Client: A histidine on one of this target's strands lies against both an isoleucine and an aspartate of my minibinder, so I am starting there. The target is a DUF2188 domain-containing protein from Paenibacillus, possibly just one domain of it.

Target sequence: MEDERKHNIHITPGEDGGWDIQGSGGRKLSHHRTKEEAGHAGRAEAKKAHTELKIHNKDGRISESVSYGNDPFPPKG

Starting binder: MSRRRLRRIADRAFDYVLRGDARGFRRHLRRNGVTSRSDARALTRALVARARRTGTTTLTTTIYIYIDDYFNDD

Consultant: That is target His10, and it meets binder Ile65 and Asp68 on the fourth helix, which supplies most of the starting contacts. All structures and binding effects here are computed, not measured. Each trial makes replacements in the binder and is compared with the parent, the best design so far.

Client: Does combining Thr58 to His, Asp69 to Gln and Asp73 to Tyr reduce binding?

Consultant: Yes, the predicted drop is large. Tyr73, in the tail, gains hydrogen bonds to target Lys6, Asn8 and Thr51. However, Gln69 loses the hydrogen bond to the backbone of target Gly25, His58 finds no steady partner, and binder Arg52 and Thr57 let go of target Asp59. The losses seem to outweigh the gains.

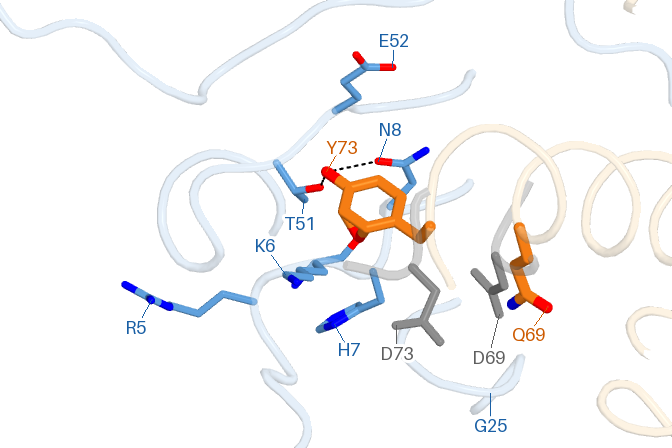
Asp73 to Tyr and Asp69 to Gln near target Lys6, Asn8, Gly25 and Thr51, with old side chains gray, new ones orange and target residues blue. Here and below, any dashes link polar atoms that lie close in one sampled model; a bond that most other predictions lack is treated as absent in the text.

Client: How does Asp68 to Tyr affect the favourability of binding?

Consultant: It falls sharply in the prediction, leaving no reliable pose. Asp68 hydrogen-bonds to target Asn8 and His10 and forms a salt bridge with target Lys54. A bulky, neutral ring probably cannot reproduce that network.

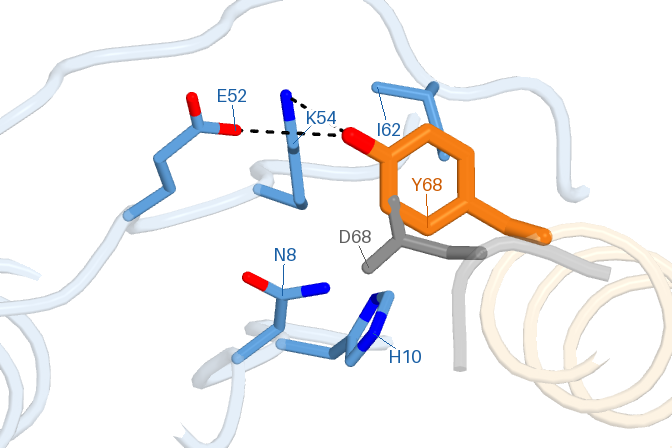
Asp68 to Tyr beside target Asn8, His10 and Lys54.

Client: With Thr60 to Asn, Thr61 to Ser and Asp68 to Glu, would the binder hold more firmly?

Consultant: No, less firmly, as modelled. Glu68 keeps the salt bridge to target Lys54 but loses the hydrogen bonds and nears the like charge of target Glu52, so length may matter as well as charge. Ser61 retains target Thr12 but leaves Pro13 and Gly60. Asn60 trades packing on target Gly60 for a hydrogen bond to the Asp59 backbone.

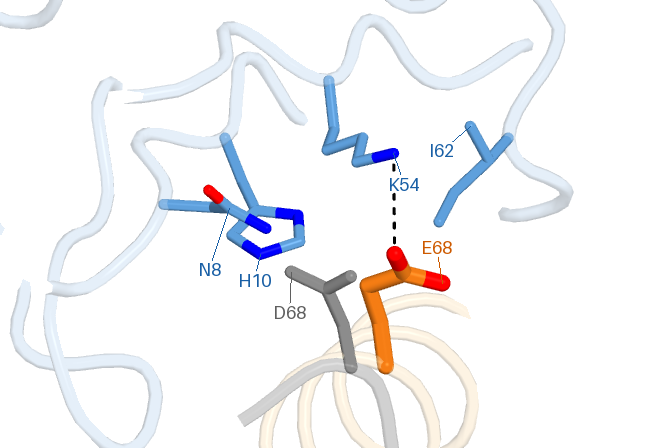
Asp68 to Glu among target Asn8, His10, Lys54 and Ile62.

Client: Does Thr61 to Met weaken binding?

Consultant: Yes, predicted binding declines. Methionine rests on the same target Thr12, Pro13 and Gly60, so local contacts do not explain it, though binder Arg52 loses its salt bridge to target Asp59. A long, flexible chain may suit this patch less than a compact, branched one.

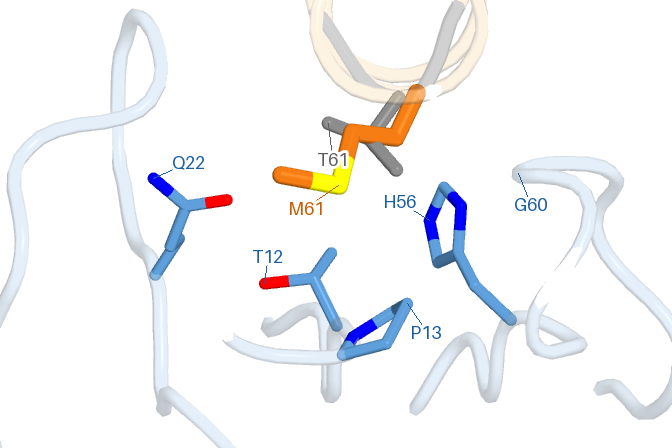
Thr61 to Met against target Thr12, Pro13 and Gly60.

Client: How favourable is binding with Arg52 to Leu, Tyr64 to Lys and Asp69 to Asn?

Consultant: Much less so, by prediction, and the placement becomes uncertain. Leucine on the third helix cannot form the salt bridge to target Asp59. Lysine puts a positive charge where a ring lay against target Arg61 and Ile62, and asparagine neutralises the partner of target Gly25. Any of these could contribute.

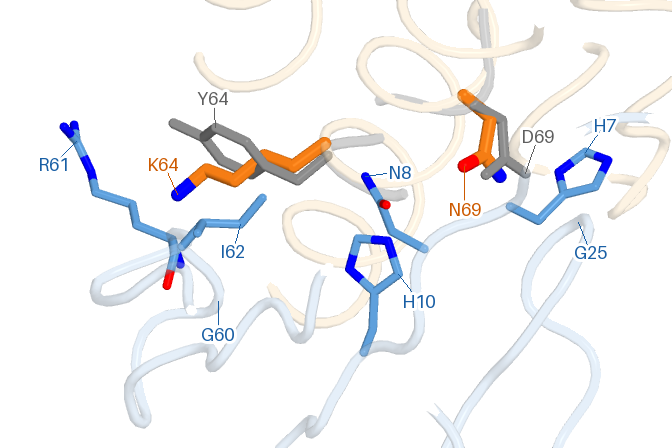
Asp69 to Asn and Tyr64 to Lys, overlaid on the parent's pose near target Gly25, Arg61 and Ile62.

Client: Would Tyr64 to Gln, Asp69 to Lys and Asp74 to Leu give a firmer hold?

Consultant: No, the expected hold is far weaker, with no dependable pose. Asp74 only brushes target Lys6, so I suspect the others more: Gln64 lacks the ring's broad surface, and lysine's side chain cannot accept a hydrogen bond as Asp69 can.

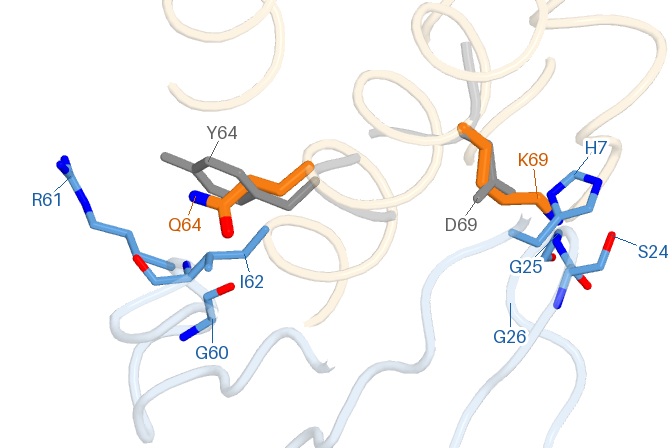
Asp69 to Lys and Tyr64 to Gln, overlaid on the parent's pose near target Gly25, Arg61 and Ile62.

Client: Does Ile65 to Tyr reduce binding?

Consultant: Yes, greatly in the prediction, and no convincing complex emerges. Ile65 nestles against target His10, Gln22 and Gly26. That space probably fits a compact hydrophobic group too closely to admit tyrosine.

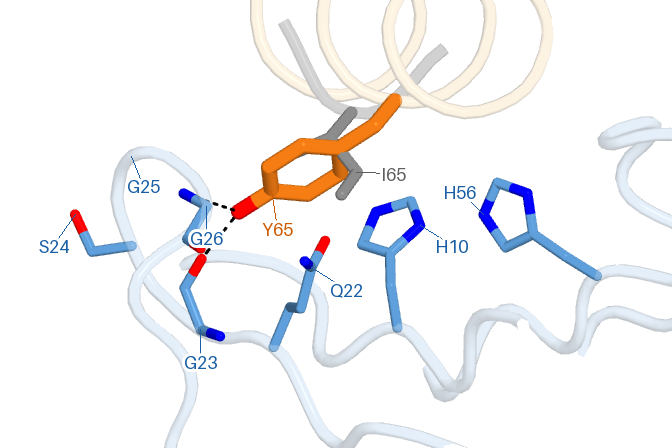
Ile65 to Tyr by target His10, Gln22 and Gly26.

Client: What does Asp73 to Asn do to the favourability of binding?

Consultant: It is essentially unaffected in the model, so the parent stays. Asp73 has no steady partner, whereas Asn73 hydrogen-bonds to target His7 and, through its backbone, to target Arg5. Such exposed bonds may merely replace bonds to water.

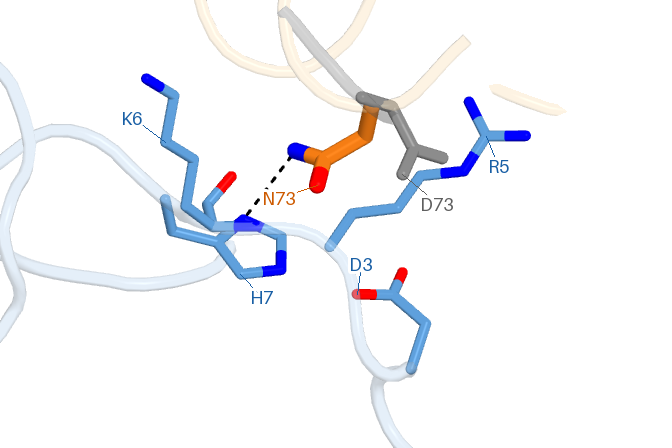
Asp73 to Asn near target Arg5 and His7.

Client: Would the binder hold more firmly with Thr57 to Val, Thr61 to Ile and Asn72 to Asp?

Consultant: Yes, more firmly by prediction, and this becomes the parent. Val57 still lies against target Asp59, and Ile61 against target Thr12, Pro13 and Gly60. Both keep threonine's branching without its hydroxyl, which may make burial easier. In the tail, Asp72 turns a glancing contact with target Asn8 into a hydrogen bond, though it sits near target Glu52. No single replacement can take the credit.

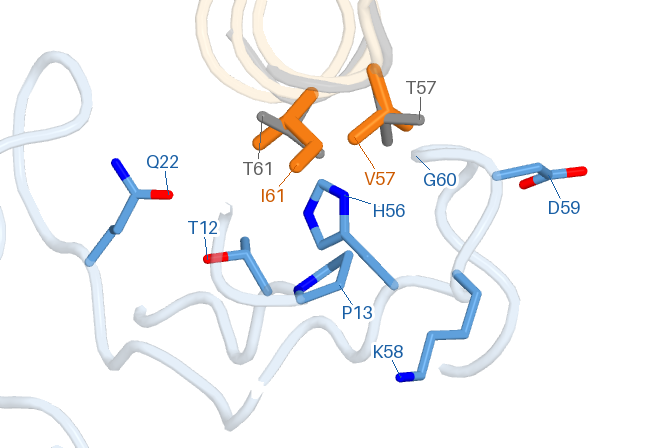
Thr61 to Ile and Thr57 to Val against target Thr12, Pro13, Asp59 and Gly60.

Client: From that parent, do Ile61 to Gln, Tyr64 to His and Asp69 to Gln reduce binding?

Consultant: Yes, predicted binding drops steeply and the pose is unresolved. Gln61 brings a polar group to the patch around target Pro13, His64 offers a smaller ring to target Gly60, Arg61 and Ile62, and Gln69 may again miss target Gly25. Their effects cannot be separated.

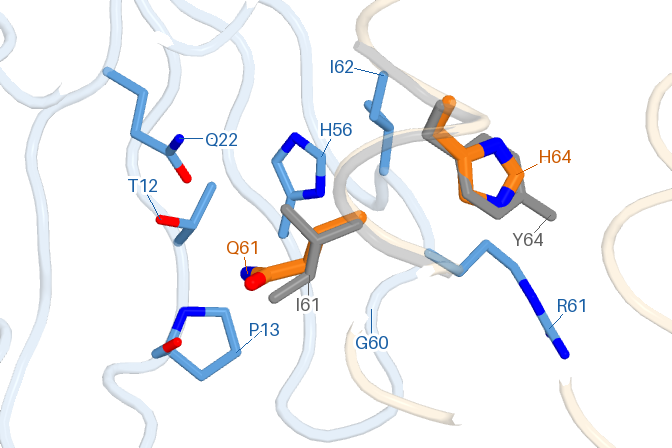
Ile61 to Gln and Tyr64 to His, overlaid on the parent's pose near target Pro13, Gly60, Arg61 and Ile62.

Client: How is favourability affected by Arg52 to Ala, Tyr66 to Pro and Asp68 to Asn?

Consultant: The computed value goes far down, without a trustworthy pose. Arg52 only grazes the target in this parent. Likelier causes are proline, which removes a ring from target Gly25 and can distort the helix, and Asn68, which lacks the charge to pair with target Lys54.

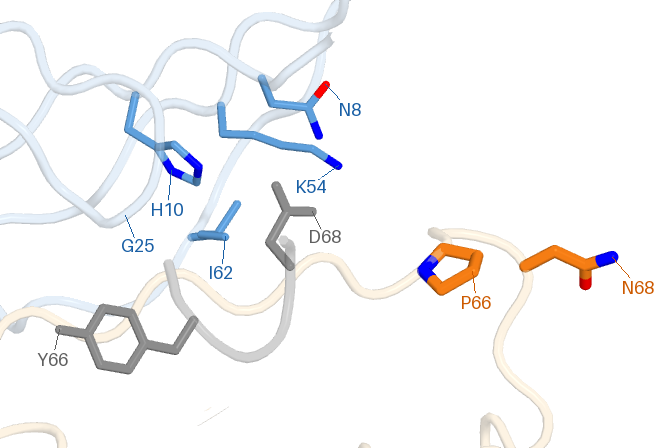
Asp68 to Asn and Tyr66 to Pro, overlaid on the parent's pose near target His10, Gly25 and Lys54.

Client: Would Ile61 to Val, Ile65 to Ala and Asp72 to Gln tighten the hold?

Consultant: No, it is predicted to loosen greatly. Val61 keeps the same partners, and Gln72 still bonds to target Asn8. Ala65, however, reaches only target His10, giving up Gln22 and Gly26. Binder Ala22 and Tyr66 also leave target Gly25, and Asp68 loses its bond to target His10. An underfilled space at position 65 is my main suspect.

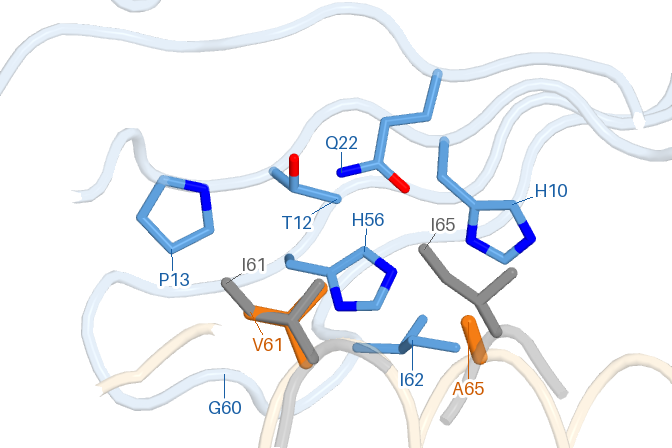
Ile61 to Val and Ile65 to Ala by target His10, Thr12, Pro13 and Gln22.

Client: Does Arg23 to His reduce binding?

Consultant: No, predicted binding holds about level, and the parent is kept. Arg23, on the second helix, just skims target Glu2, and histidine makes no lasting contact, so little seems to be at stake.

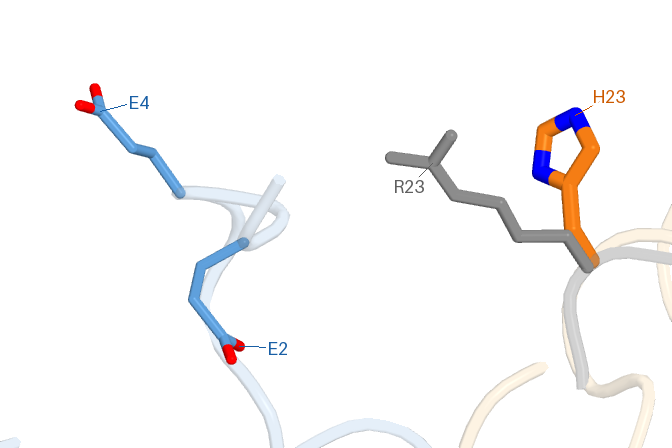
Arg23 to His near target Glu2 and Glu4.

Client: What happens to favourability with Arg52 to Tyr, Val57 to Gly and Asp73 to Asn?

Consultant: It falls a long way in the model. Neither Tyr52 nor Gly57 keeps contact with target Asp59, and binder Thr60 slips off target Gly60. Glycine may also loosen the helix. Asn73 gives up a salt bridge that Asp73 makes with target Arg5 in this parent, so its earlier harmlessness need not carry over.

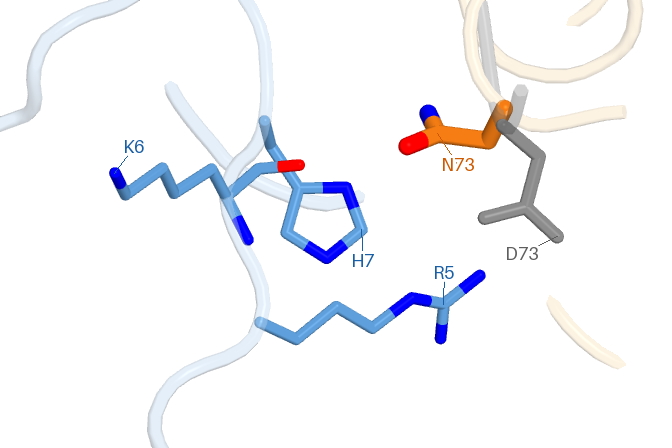
Asp73 to Asn beside target Arg5, Lys6 and His7.

Client: With Thr58 to Glu, Ile61 to Glu and Asp73 to Pro, would the grip be firmer?

Consultant: No, the predicted grip is much weaker, and the binder has no well-defined position. Glu58 could repel target Glu15, which threonine lightly touches. Glu61 would bury a charge against target Pro13, and Pro73 cannot pair with target Arg5.

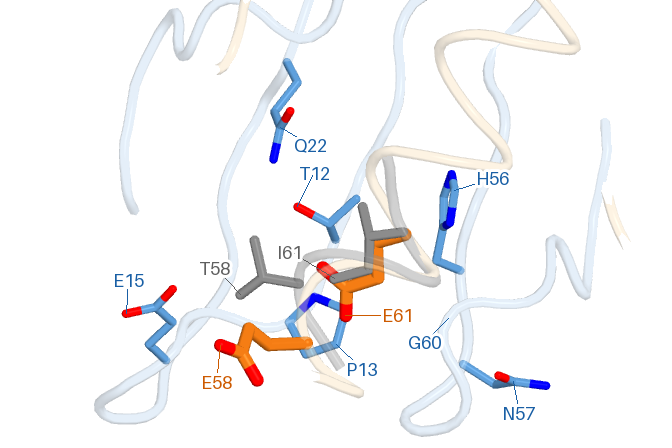
Ile61 to Glu and Thr58 to Glu, overlaid on the parent's pose near target Thr12, Pro13 and Glu15.

Client: Do Ile65 to Thr, Tyr66 to Leu and Asp69 to Pro weaken binding?

Consultant: Yes, severely by prediction, with no credible pose. Thr65 offers less hydrophobic surface to target His10 and Gln22. The others alter the partners of target Gly25: Leu66 lacks the flat ring, while Pro69 lacks a hydrogen-bonding side chain and may disrupt the helix.

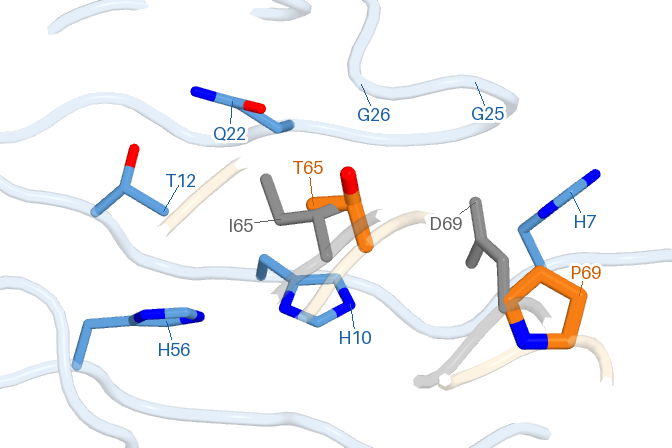
Ile65 to Thr and Asp69 to Pro near target His10, Gln22 and Gly25.

Client: How does Ile65 to Lys affect favourability?

Consultant: The prediction shows a large decrease. Lysine still touches target His10 and hydrogen-bonds to Gln22, but it loses Gly26, and binder Ala22 and Tyr66 come off target Gly25. A new polar bond apparently cannot replace a snug hydrophobic fit.

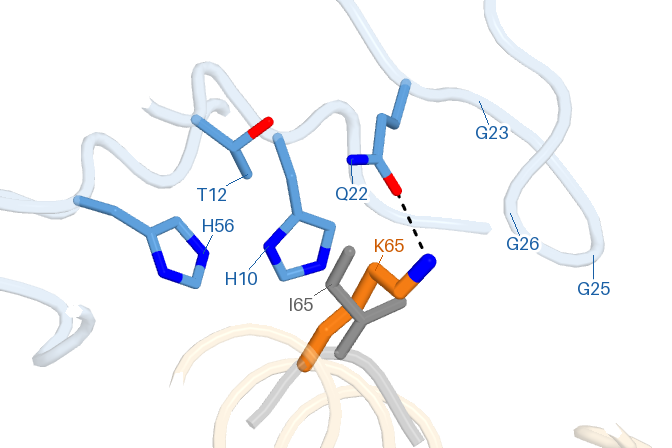
Ile65 to Lys among target His10, Gln22, Gly25 and Gly26.

Client: Would Asp72 to Ile make the binder hold more firmly?

Consultant: Yes, the modelled hold is firmer, and this is carried forward. Ile72 forgoes the hydrogen bond to target Asn8 and settles against target Lys6 and His7. It also removes a negative charge near target Glu52. Added packing, reduced repulsion or both could account for the gain.

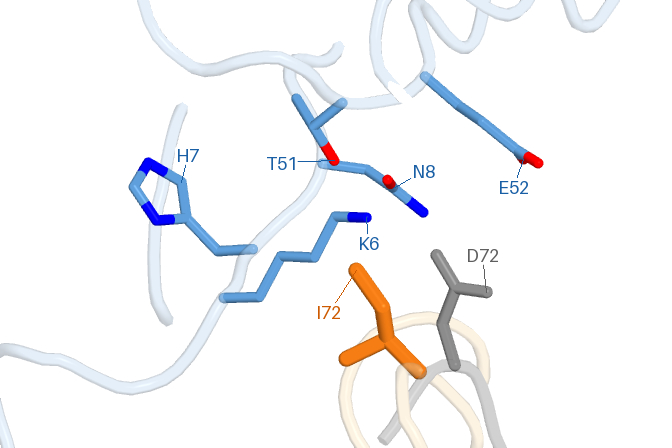
Asp72 to Ile near target Lys6, His7, Asn8 and Glu52.

Client: Which design is best overall?

Consultant: That last one, which carries Thr57 to Val, Thr61 to Ile and Asn72 to Ile relative to the start. It is predicted to bind better than the starting design, with a confidently modelled interface.

Final binder: MSRRRLRRIADRAFDYVLRGDARGFRRHLRRNGVTSRSDARALTRALVARARRTGTVTLTITIYIYIDDYFIDD

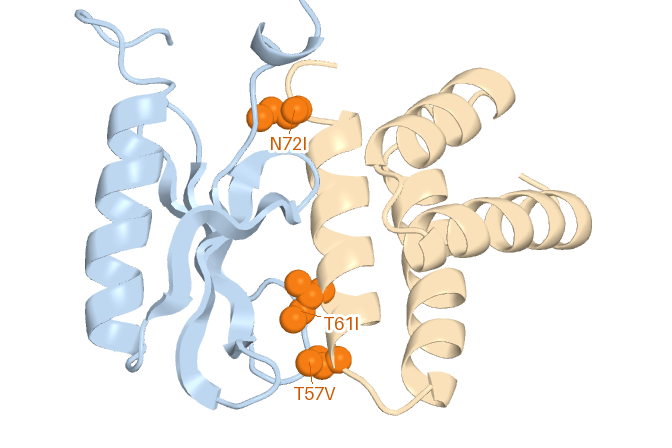
The whole final complex, with the target pale blue, the binder pale orange and side chains that differ from the start as orange spheres.

Client: So what does this target want from a binder?

Consultant: The predictions favor an interface carried by the fourth helix, with the clearest demands at binder positions 65 and 68. Position 65 wants isoleucine against target His10, Gln22 and Gly26; avoid bulky or charged replacements, and probably smaller ones. Position 68 wants a short acid, aspartate, linking target Asn8, His10 and Lys54. Position 61 seems to prefer a compact, branched side chain such as isoleucine on target Thr12, Pro13 and Gly60. Valine suits position 57, and isoleucine beats aspartate at 72, beside target Lys6 and His7.

The predictions also favor keeping binder Tyr64 against target Arg61 and Ile62, and binder Tyr66 and Asp69 at target Gly25, although these only change alongside other replacements. Binder positions 23 and 73 show some tolerance. Avoid proline or glycine in the fourth helix, and avoid trading its close packing for extra hydrogen bonds.